The starting design was an antibody Fv directed at a YHS domain-containing protein from Burkholderiaceae.

Target sequence: MARNQRDTPPLKDGEYWATCKERSPMAAILNGHGAVFPQSRMTVRDGWAYFMRDGKEVWRCNARYAAFNFTIQDA

Starting design: VH: EVQLVESGGGVVQPGGSLRLSCAVSGFSVSSYQMHWVRQAPGKGLDWVSLIHRSGKIIYYADSVKGRFTISRDSSKNSLYLQMNSLRTEDTALYYCAKVLNDGRRVGGIILDIWGQGTMVTVSS VL: DIQMTQSPSSLSASVGDRVTITCRASQSIYNNLNWYQQKPGKAPKLLIYVIDELASGVPSRFSGSGSGTDFTLTISSLQPEDFATYYCQQRGEFSVTFGPGTKVDIK

This is the structural model for those sequences.
């Protein structure tokens, strides 16, 4: 469990489930995570995190941001 | 070039009303989440309100809820703050500000462009 | 809502000094903390976003760190133009909260 952004282990390339930390869709929308809410599949490749829903990319960010700002589980 | 210019401030008695405007240039007011933030003389920054770029999601600080209304008009490219039932504690310099939206790869409410502010003084 | 504190409320330091400013939140909801610099008579200016990312044009002597409820802004070698008040900012579920500010004076 990460305690500091700089102490968060880098996500390895692979497939994950990413769950928003926001508790409501409105909070997620305001925080810029609305497309991911409440969760989505996430592919990490070459330092990028690609958030997928129904076979389409709905958002992306760098993998460090994803590791720190979402709850991540191996797919 | 990107610019925000507030206007409509003035001196008003408690219980009075004012309408602030924020003239937006360099981008469409409807393309970004917009905020009002105020600063009482000699004091810190105090968040007032936001309107999401969709125009449908609006929130207020508890201290102003029910008295202030944020709105925008895309045809005039402007953001507004209607202030009713004004109190002496509403005395402040009022800024409008834009949330960063450069094909965002990060979340958060990041206020990257601010106006110069318009002064509101509520005194009896 | 989230309450924010900053420490110290003010400080005086010499040019070249290392300056550290602390921001604390009453609870951790998100780790996206921003820092703003405000010079007298001017609007606030974005300095650091998402804890440690420098805004465009911000000198490398500024850095940010922290997580959870404790965050730090560091100026590695204070310059005369760094005379300003510094505010941290975090958001709650549906609101935005600024710290009370730290005023930095140059001796």
């Amino acid at each position: 469990m990460a305690r500091n952004q700089r102490d968060t282990p880098p996500l390895k390339d692979g497939e994950y489930w990413a769950t928003c930390k926001e508790r409501s869709p409105m909070a997620a929308i305001l925080n810029g995570h609305g497309a991911v809410f409440p969760q989505s599949r996430m592919t990490v490749r070459d330092g990028w995190a690609y958030f997928m829903r129904d076979g389409k990319e709905v958002w992306r960010c760098n993998a460090r941001y994803a590791a720190f700002n979402f709850t991540i589980q191996d797919a | 070039e990107v610019q925000l210019v507030e206007s409509g401030g003035g001196v008003v008695q408690p219980g009075g009303s004012l309408r602030l405007s924020c003239a937006v240039s360099g981008f469409s007011v409807s393309s970004y989440q917009m905020h009002w933030v105020r600063q009482a003389p000699g004091k810190g920054l105090d968040w007032v309100s936001l309107i999401h770029r969709s125009g449908k999601i609006i929130y207020y600080a508890d201290s102003v809820k029910g008295r202030f209304t944020i709105s925008r008009d895309s045809s005039k490219n402007s953001l507004y703050l209607q202030m009713n039932s004004l109190r002496t504690e509403d005395t402040a310099l009022y800024y409008c500000a834009k949330v960063l939206n450069d094909g965002r790869r990060v979340g958060g409410i990041i206020l990257d462009i601010w106006g110069q502010g318009t002064m509101v003084t509520v005194s009896s | 809502d989230i309450q924010m504190t900053q420490s110290p409320s003010s400080l005086s330091a010499s040019v070249g000094d290392r300056v550290t400013i602390t921001c604390r939140a009453s609870q951790s909801i998100y780790n996206n903390l921003n820092w703003y610099q405000q010079k007298p008579g001017k609007a606030p200016k974005l300095l650091i976003y998402v804890i440690d990312e420098l805004a465009s044009g911000v000198p490398s002597r500024f850095s940010g760190s922290g997580s959870g409820t404790d965050f730090t802004l560091t100026i590695s070698s204070l310059q005369p133009e760094d005379f300003a008040t510094y505010y941290c900012q975090q958001r709650g579920e549906f609101s935005v909260t600024f710290g009370p500010g730290t005023k930095v004076d140059i001796k």

HC and LC mark the binder's heavy and light chains, each numbered sequentially. HC L50, H52, I57 and Y59 gathered around L30 on a target helix, while HC G108 and LC R91 hydrogen-bonded to target N31. HC R105 lay against target W48 and R60, and LC N31, V50 and I51 covered target Y65 and F68 on another helix. All structures and outcomes here were computed, and nothing was measured in a lab.

## Variant 1

HC Q33I, HC R105W and LC N31V together were predicted to bind far worse than the start. Replacing HC R105 in CDR-H3 removed a positive charge near target R60, which might have eased repulsion. However, the variant could not be placed reliably, so its contacts offer no explanation.

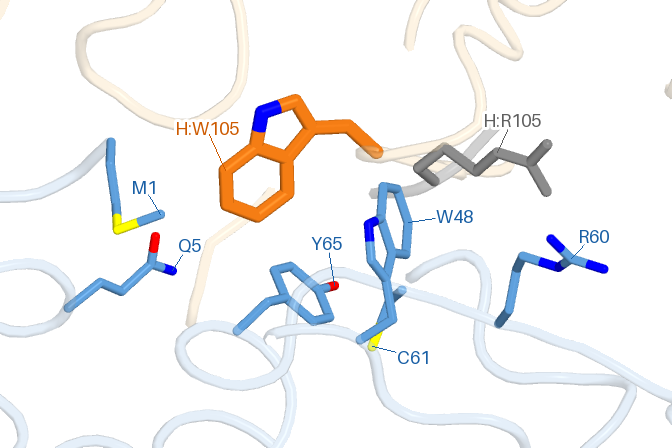
HC R105W is shown near target W48, R60 and Y65, with the old side chain gray, the new one orange and target residues blue. Here and below, any dashes link polar atoms that lie close in one sampled model; the description keeps to bonds found in a majority of the models.

## Variant 2

Pairing HC R105F with LC N32T came out far behind the start in the prediction. LC N32 had only grazed target N31, Y65 and N69, and again no dependable pose emerged. An aromatic ring may suit HC 105 poorly, though neither ring was tried alone.

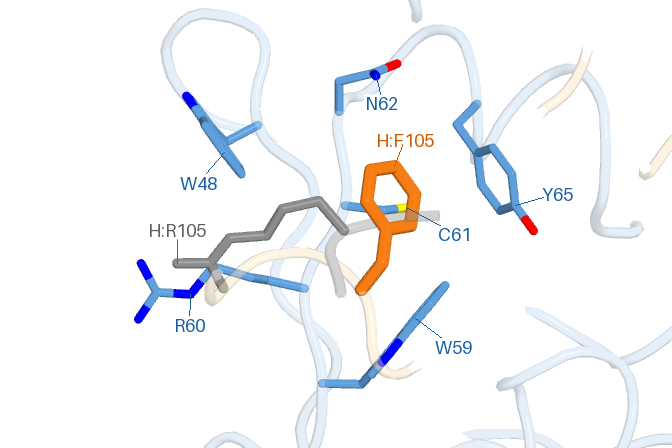
HC R105F is shown with target W48, W59, R60 and Y65.

## Variant 3

LC Y30E and N31V, both in CDR-L1, were predicted to improve binding and were carried forward. The tyrosine had rested on target E22, whereas the glutamate brushed target K21, perhaps finding its opposite charge. The valine gave up contact with target F68, while LC D52 gained a backbone hydrogen bond to target R6.

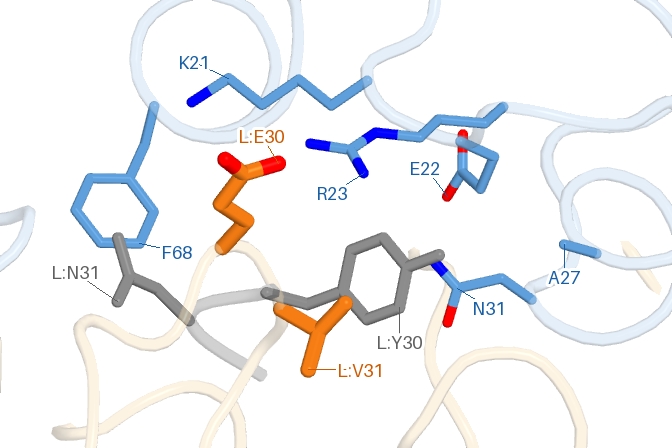
LC Y30E and N31V are shown with target K21, E22 and F68.

## Variant 4

The calculation favored HC R104Q, LC V31N and LC N32I over variant 3, and all were kept. The restored LC N31 regained target F68, and LC I32 settled against target N31, suggesting a closer fit for CDR-L1. LC E30 also gained a hydrogen bond to target N31, despite nearing the like-charged target E22. HC 104 merely traded a light touch on target W59 for others on R60 and C61.

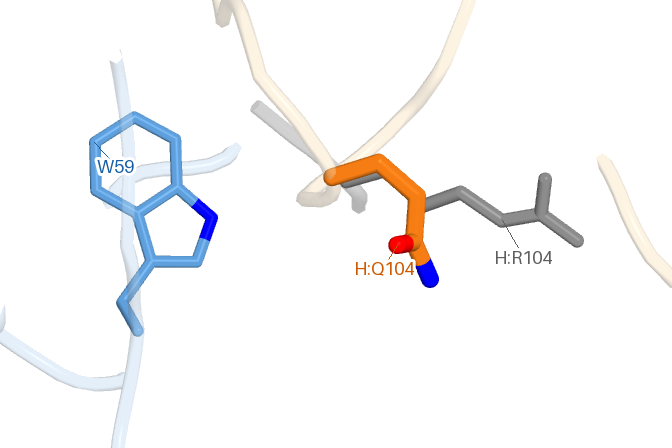
HC R104Q is shown beside target W59.

## Variant 5

HC G107R and I109D were predicted to impair binding severely relative to variant 4. In CDR-H3, the glycine had skimmed target N31 and the isoleucine had leaned on target L30. No reliable pose remained. Crowding by arginine and a charge placed against leucine are both plausible causes.

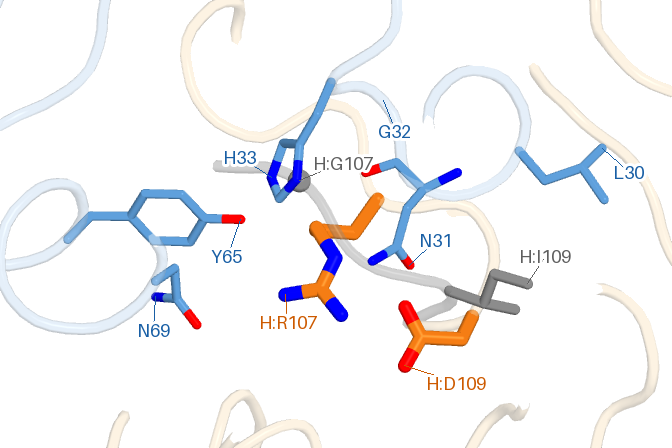
HC G107R and I109D are overlaid on the earlier design's pose, near target L30, N31 and G32.

## Variant 6

With HC H52R and LC R91K, the design was predicted to bind much worse. HC H52 had made only glancing contact with target I29, but LC R91 in CDR-L3 had lain against target A27 and N31. Lysine keeps the charge but lacks arginine's flat end, which may matter here, although the new pose was too uncertain to tell.

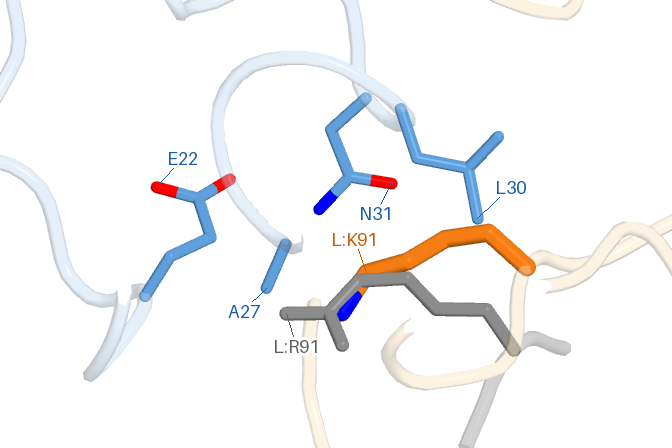
LC R91K is shown with target A27, L30 and N31.

## Variant 7

HC L50F, G107K and G108S were strongly disfavored by the calculation. The phenylalanine reached target M26 and L30 and the lysine pressed on target N31, while the serine found no steady partner. The pose shifted, parting HC Y59 from target L30 and LC N31 and V50 from target F68. The added bulk may have made local contacts at the expense of the wider fit.

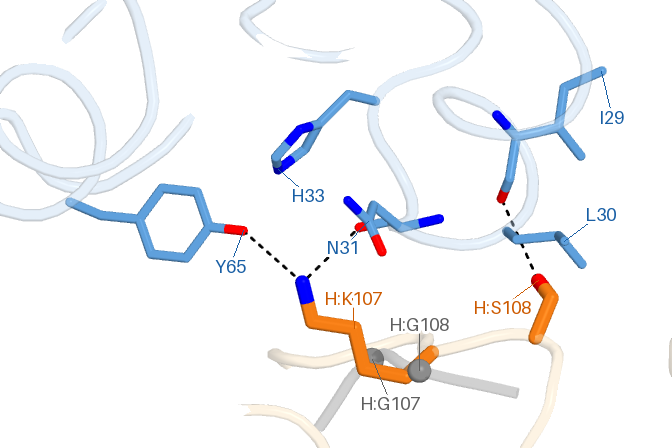
HC G107K and G108S are shown near target L30, N31 and H33, with the old binder overlaid on the new pose.

## Variant 8

HC K56S and LC I29D came out ahead of variant 4 in the prediction, giving a new best design so far. HC 56 had no steady contact before or after. LC 29, previously out of contact, now just reached target R3, and LC S28, E30 and N31 all gained hydrogen bonds to that arginine. The added negative charge may have drawn it toward CDR-L1, though neither swap was isolated.

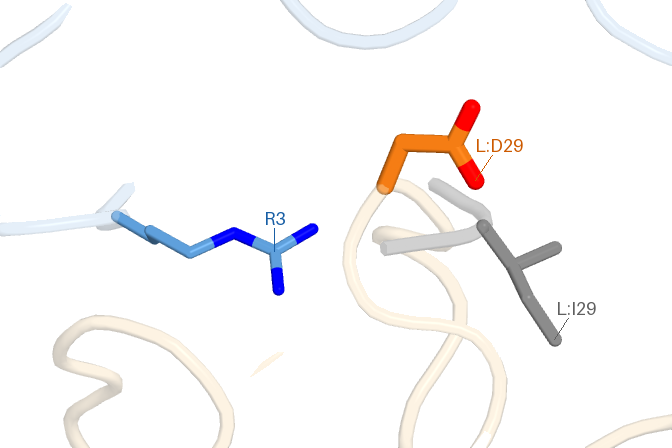
LC I29D is shown beside target R3.

## Variant 9

LC S28R and D29S were predicted to diminish binding sharply compared with variant 8. Both positions lost touch with target R3, and LC E30 and N31 lost their hydrogen bonds to it. A more positive loop plausibly repelled the arginine, and new CDR-H3 contacts did not compensate.

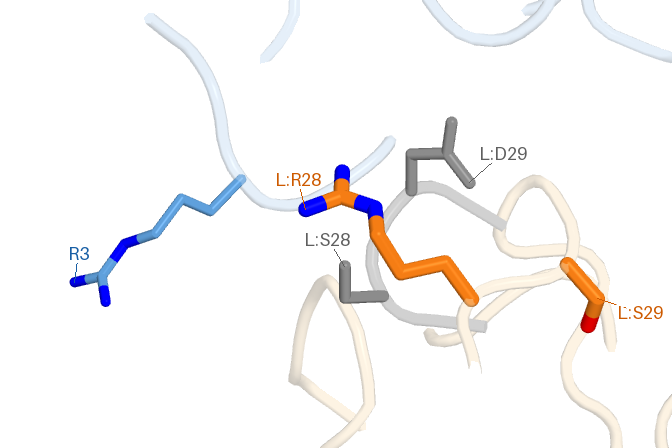
LC S28R and D29S are shown with target R3.

## Variant 10

The CDR-L3 swaps LC S95D and V96Y fell far behind in the prediction. Both original residues had lightly touched target L30, and the variant had no trustworthy pose. The space beside this leucine may tolerate little charge or bulk.

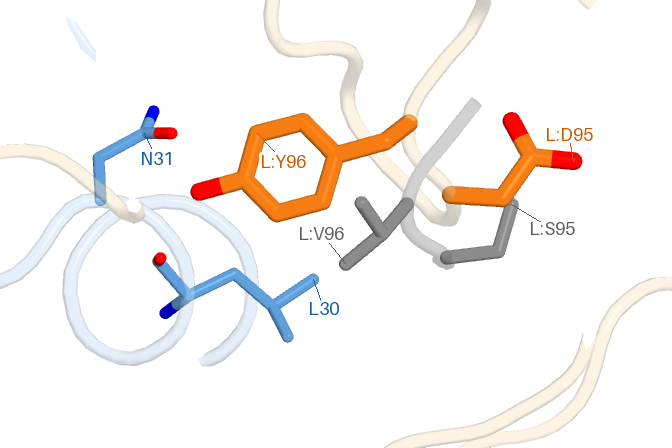
LC V96Y and S95D are shown near target L30 and N31.

## Variant 11

HC Y59H, LC F94Y and LC S95D were predicted to bind worse. HC Y59 had rested on target M26 and I29, whereas the smaller histidine only grazed target M26 and L30. LC 94 stayed against target M26, but LC 95 left target L30. Thinner hydrophobic contact may have contributed, as LC I32 also lost its packing on target N31 and Y65.

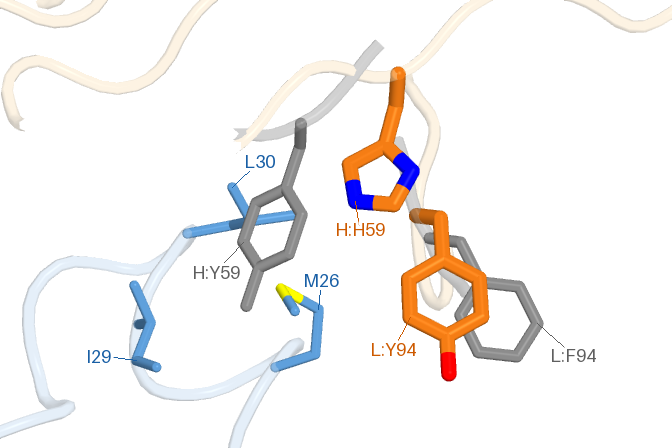
HC Y59H and LC F94Y are shown with target M26, I29 and L30.

## Variant 12

The calculation weighed HC G108S, HC I109V and LC S95R together and strongly disfavored them. All three positions had bordered target L30, which HC I109 held through both packing and a backbone hydrogen bond. No reliable pose was found, so the cause is unclear, but this snug region may have little room for reshaping.

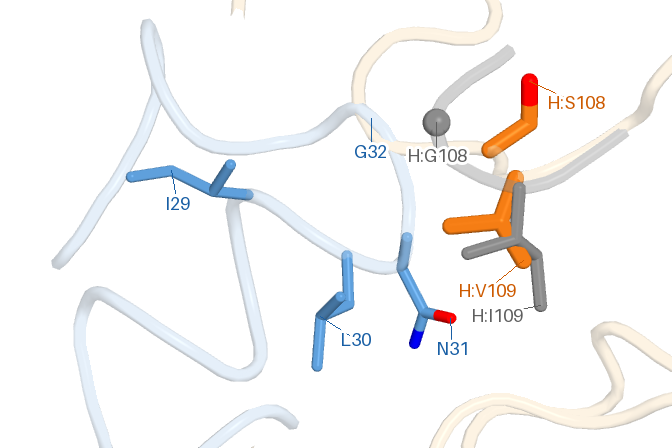
HC G108S and I109V are overlaid on the earlier design's pose, beside target I29, L30, N31 and G32.

## Variant 13

HC Q104Y with LC E53T was predicted to impair binding greatly. Both swaps firmed up faint contacts: the tyrosine lay on target R60 and the threonine hydrogen-bonded to target Q5. Elsewhere, LC S28 and E30 lost their backbone hydrogen bonds to target R3, and HC I57 lost its packing on target I29. Those losses seem to have outweighed the local gains.

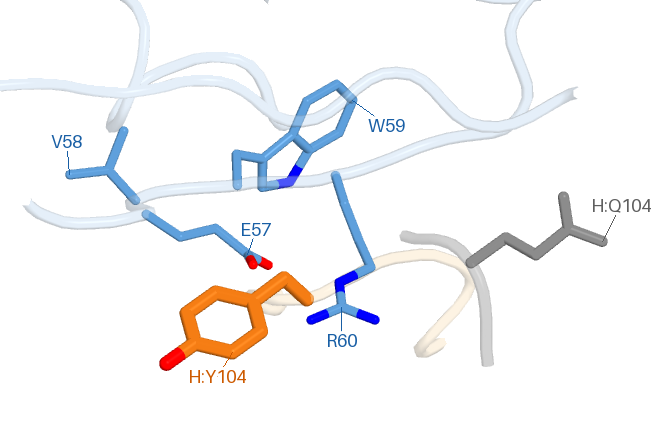
HC Q104Y is shown near target W59 and R60, with the old binder overlaid on the new pose.

## Variant 14

LC E30Y, E53D and E93D came out far behind the best design so far in the prediction. LC D53 hydrogen-bonded to target Q5, and LC D93 formed a salt bridge with target R23. The tyrosine lay on target K21 and E22, but gave up glutamate's hydrogen bonds to target R3 and N31. LC S28 and N31 lost their bonds to target R3 too, again suggesting that this network mattered.

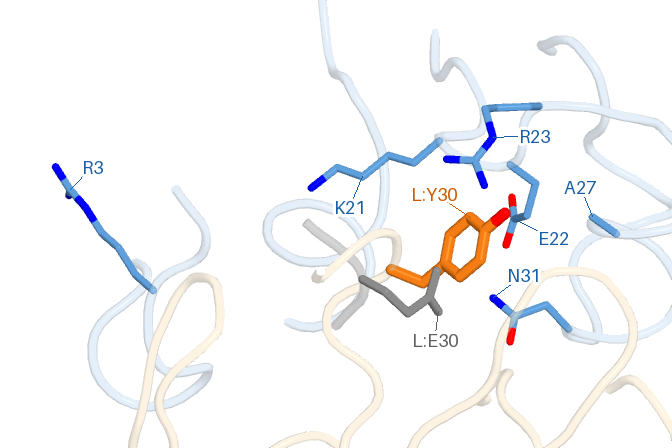
LC E30Y is shown with target R3, K21, E22 and N31.

## Variant 15

Combining HC G103L, LC I32N and LC V96R was predicted to diminish binding drastically. LC I32 had packed against target N31 and Y65, while HC G103 and LC V96 had brushed target W48 and L30, respectively. The variant could not be placed with confidence. Since the start held a pose with asparagine at LC 32, that reversion alone may not explain the result.

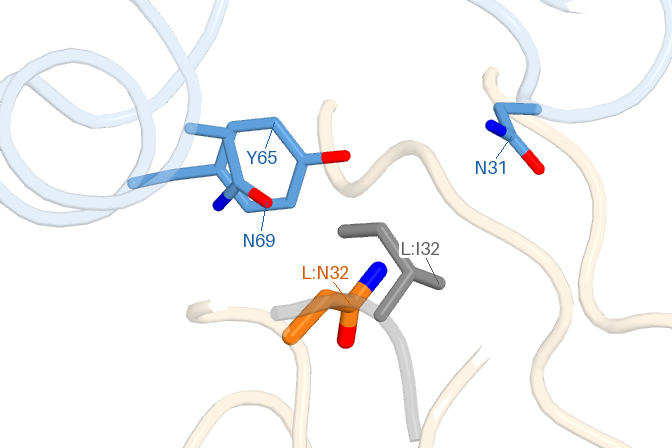
LC I32N is shown with target N31, Y65 and N69.

## Variant 16

HC R105N and V106Q were disfavored by the calculation. The arginine had spanned target W59 and Y65, whereas the shorter asparagine kept only W59, and HC 106 remained marginal. LC I32 also lost its packing on target Y65, so poorer coverage of that ring is a plausible cost.

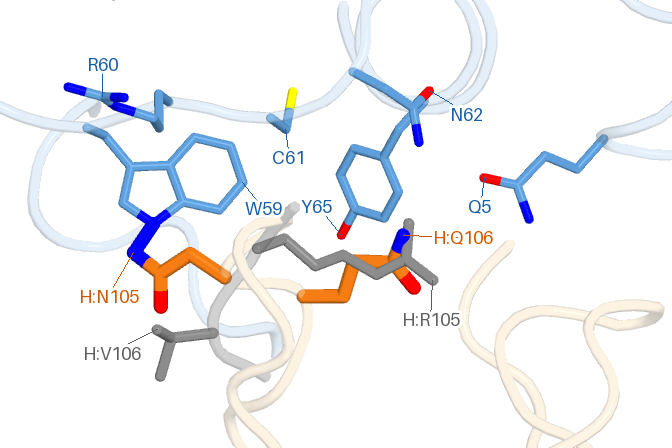
HC R105N and V106Q are shown near target W59, R60 and Y65.

## The final design

Variant 8 was the best overall and was predicted to bind far better than the start. It carried HC K56S and R104Q with LC I29D, Y30E and N32I, and its interface was modelled with confidence.

Final design: VH: EVQLVESGGGVVQPGGSLRLSCAVSGFSVSSYQMHWVRQAPGKGLDWVSLIHRSGSIIYYADSVKGRFTISRDSSKNSLYLQMNSLRTEDTALYYCAKVLNDGQRVGGIILDIWGQGTMVTVSS VL: DIQMTQSPSSLSASVGDRVTITCRASQSDENILNWYQQKPGKAPKLLIYVIDELASGVPSRFSGSGSGTDFTLTISSLQPEDFATYYCQQRGEFSVTFGPGTKVDIK

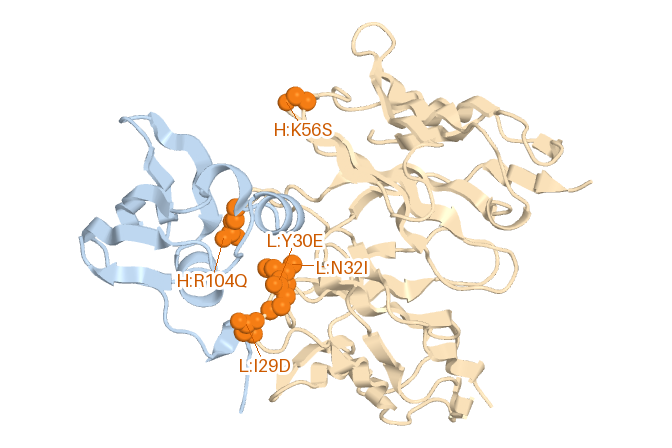
The final complex is shown with the target pale blue, the binder pale orange and side chains that differ from the start as orange spheres.

## What this target wants

The predictions favored a light chain that held the target's N-terminal stretch. An acidic CDR-L1 with LC D29 and E30 accompanied hydrogen bonds from LC S28, E30 and N31 to target R3. LC D52 supplied a salt bridge to target R6, and framework glycines LC G64, G66 and G68 added backbone hydrogen bonds.

On the target helix from M26 to N31, they favored hydrophobic and aromatic partners: HC I57, Y59 and I109 and LC F94, supported by the long side chain of LC R91. The target's W59, Y65 and F68 rings were covered by the reach of HC R105, the branched hydrophobic LC I32, V50 and I51, and the polar LC N31.

The calculation disfavored variants that enlarged HC G107 or G108, put charge beside target L30, replaced HC R105 or loosened the hold on target R3, even when they gained contacts elsewhere. Because every variant combined swaps, these preferences for individual positions remain inferences.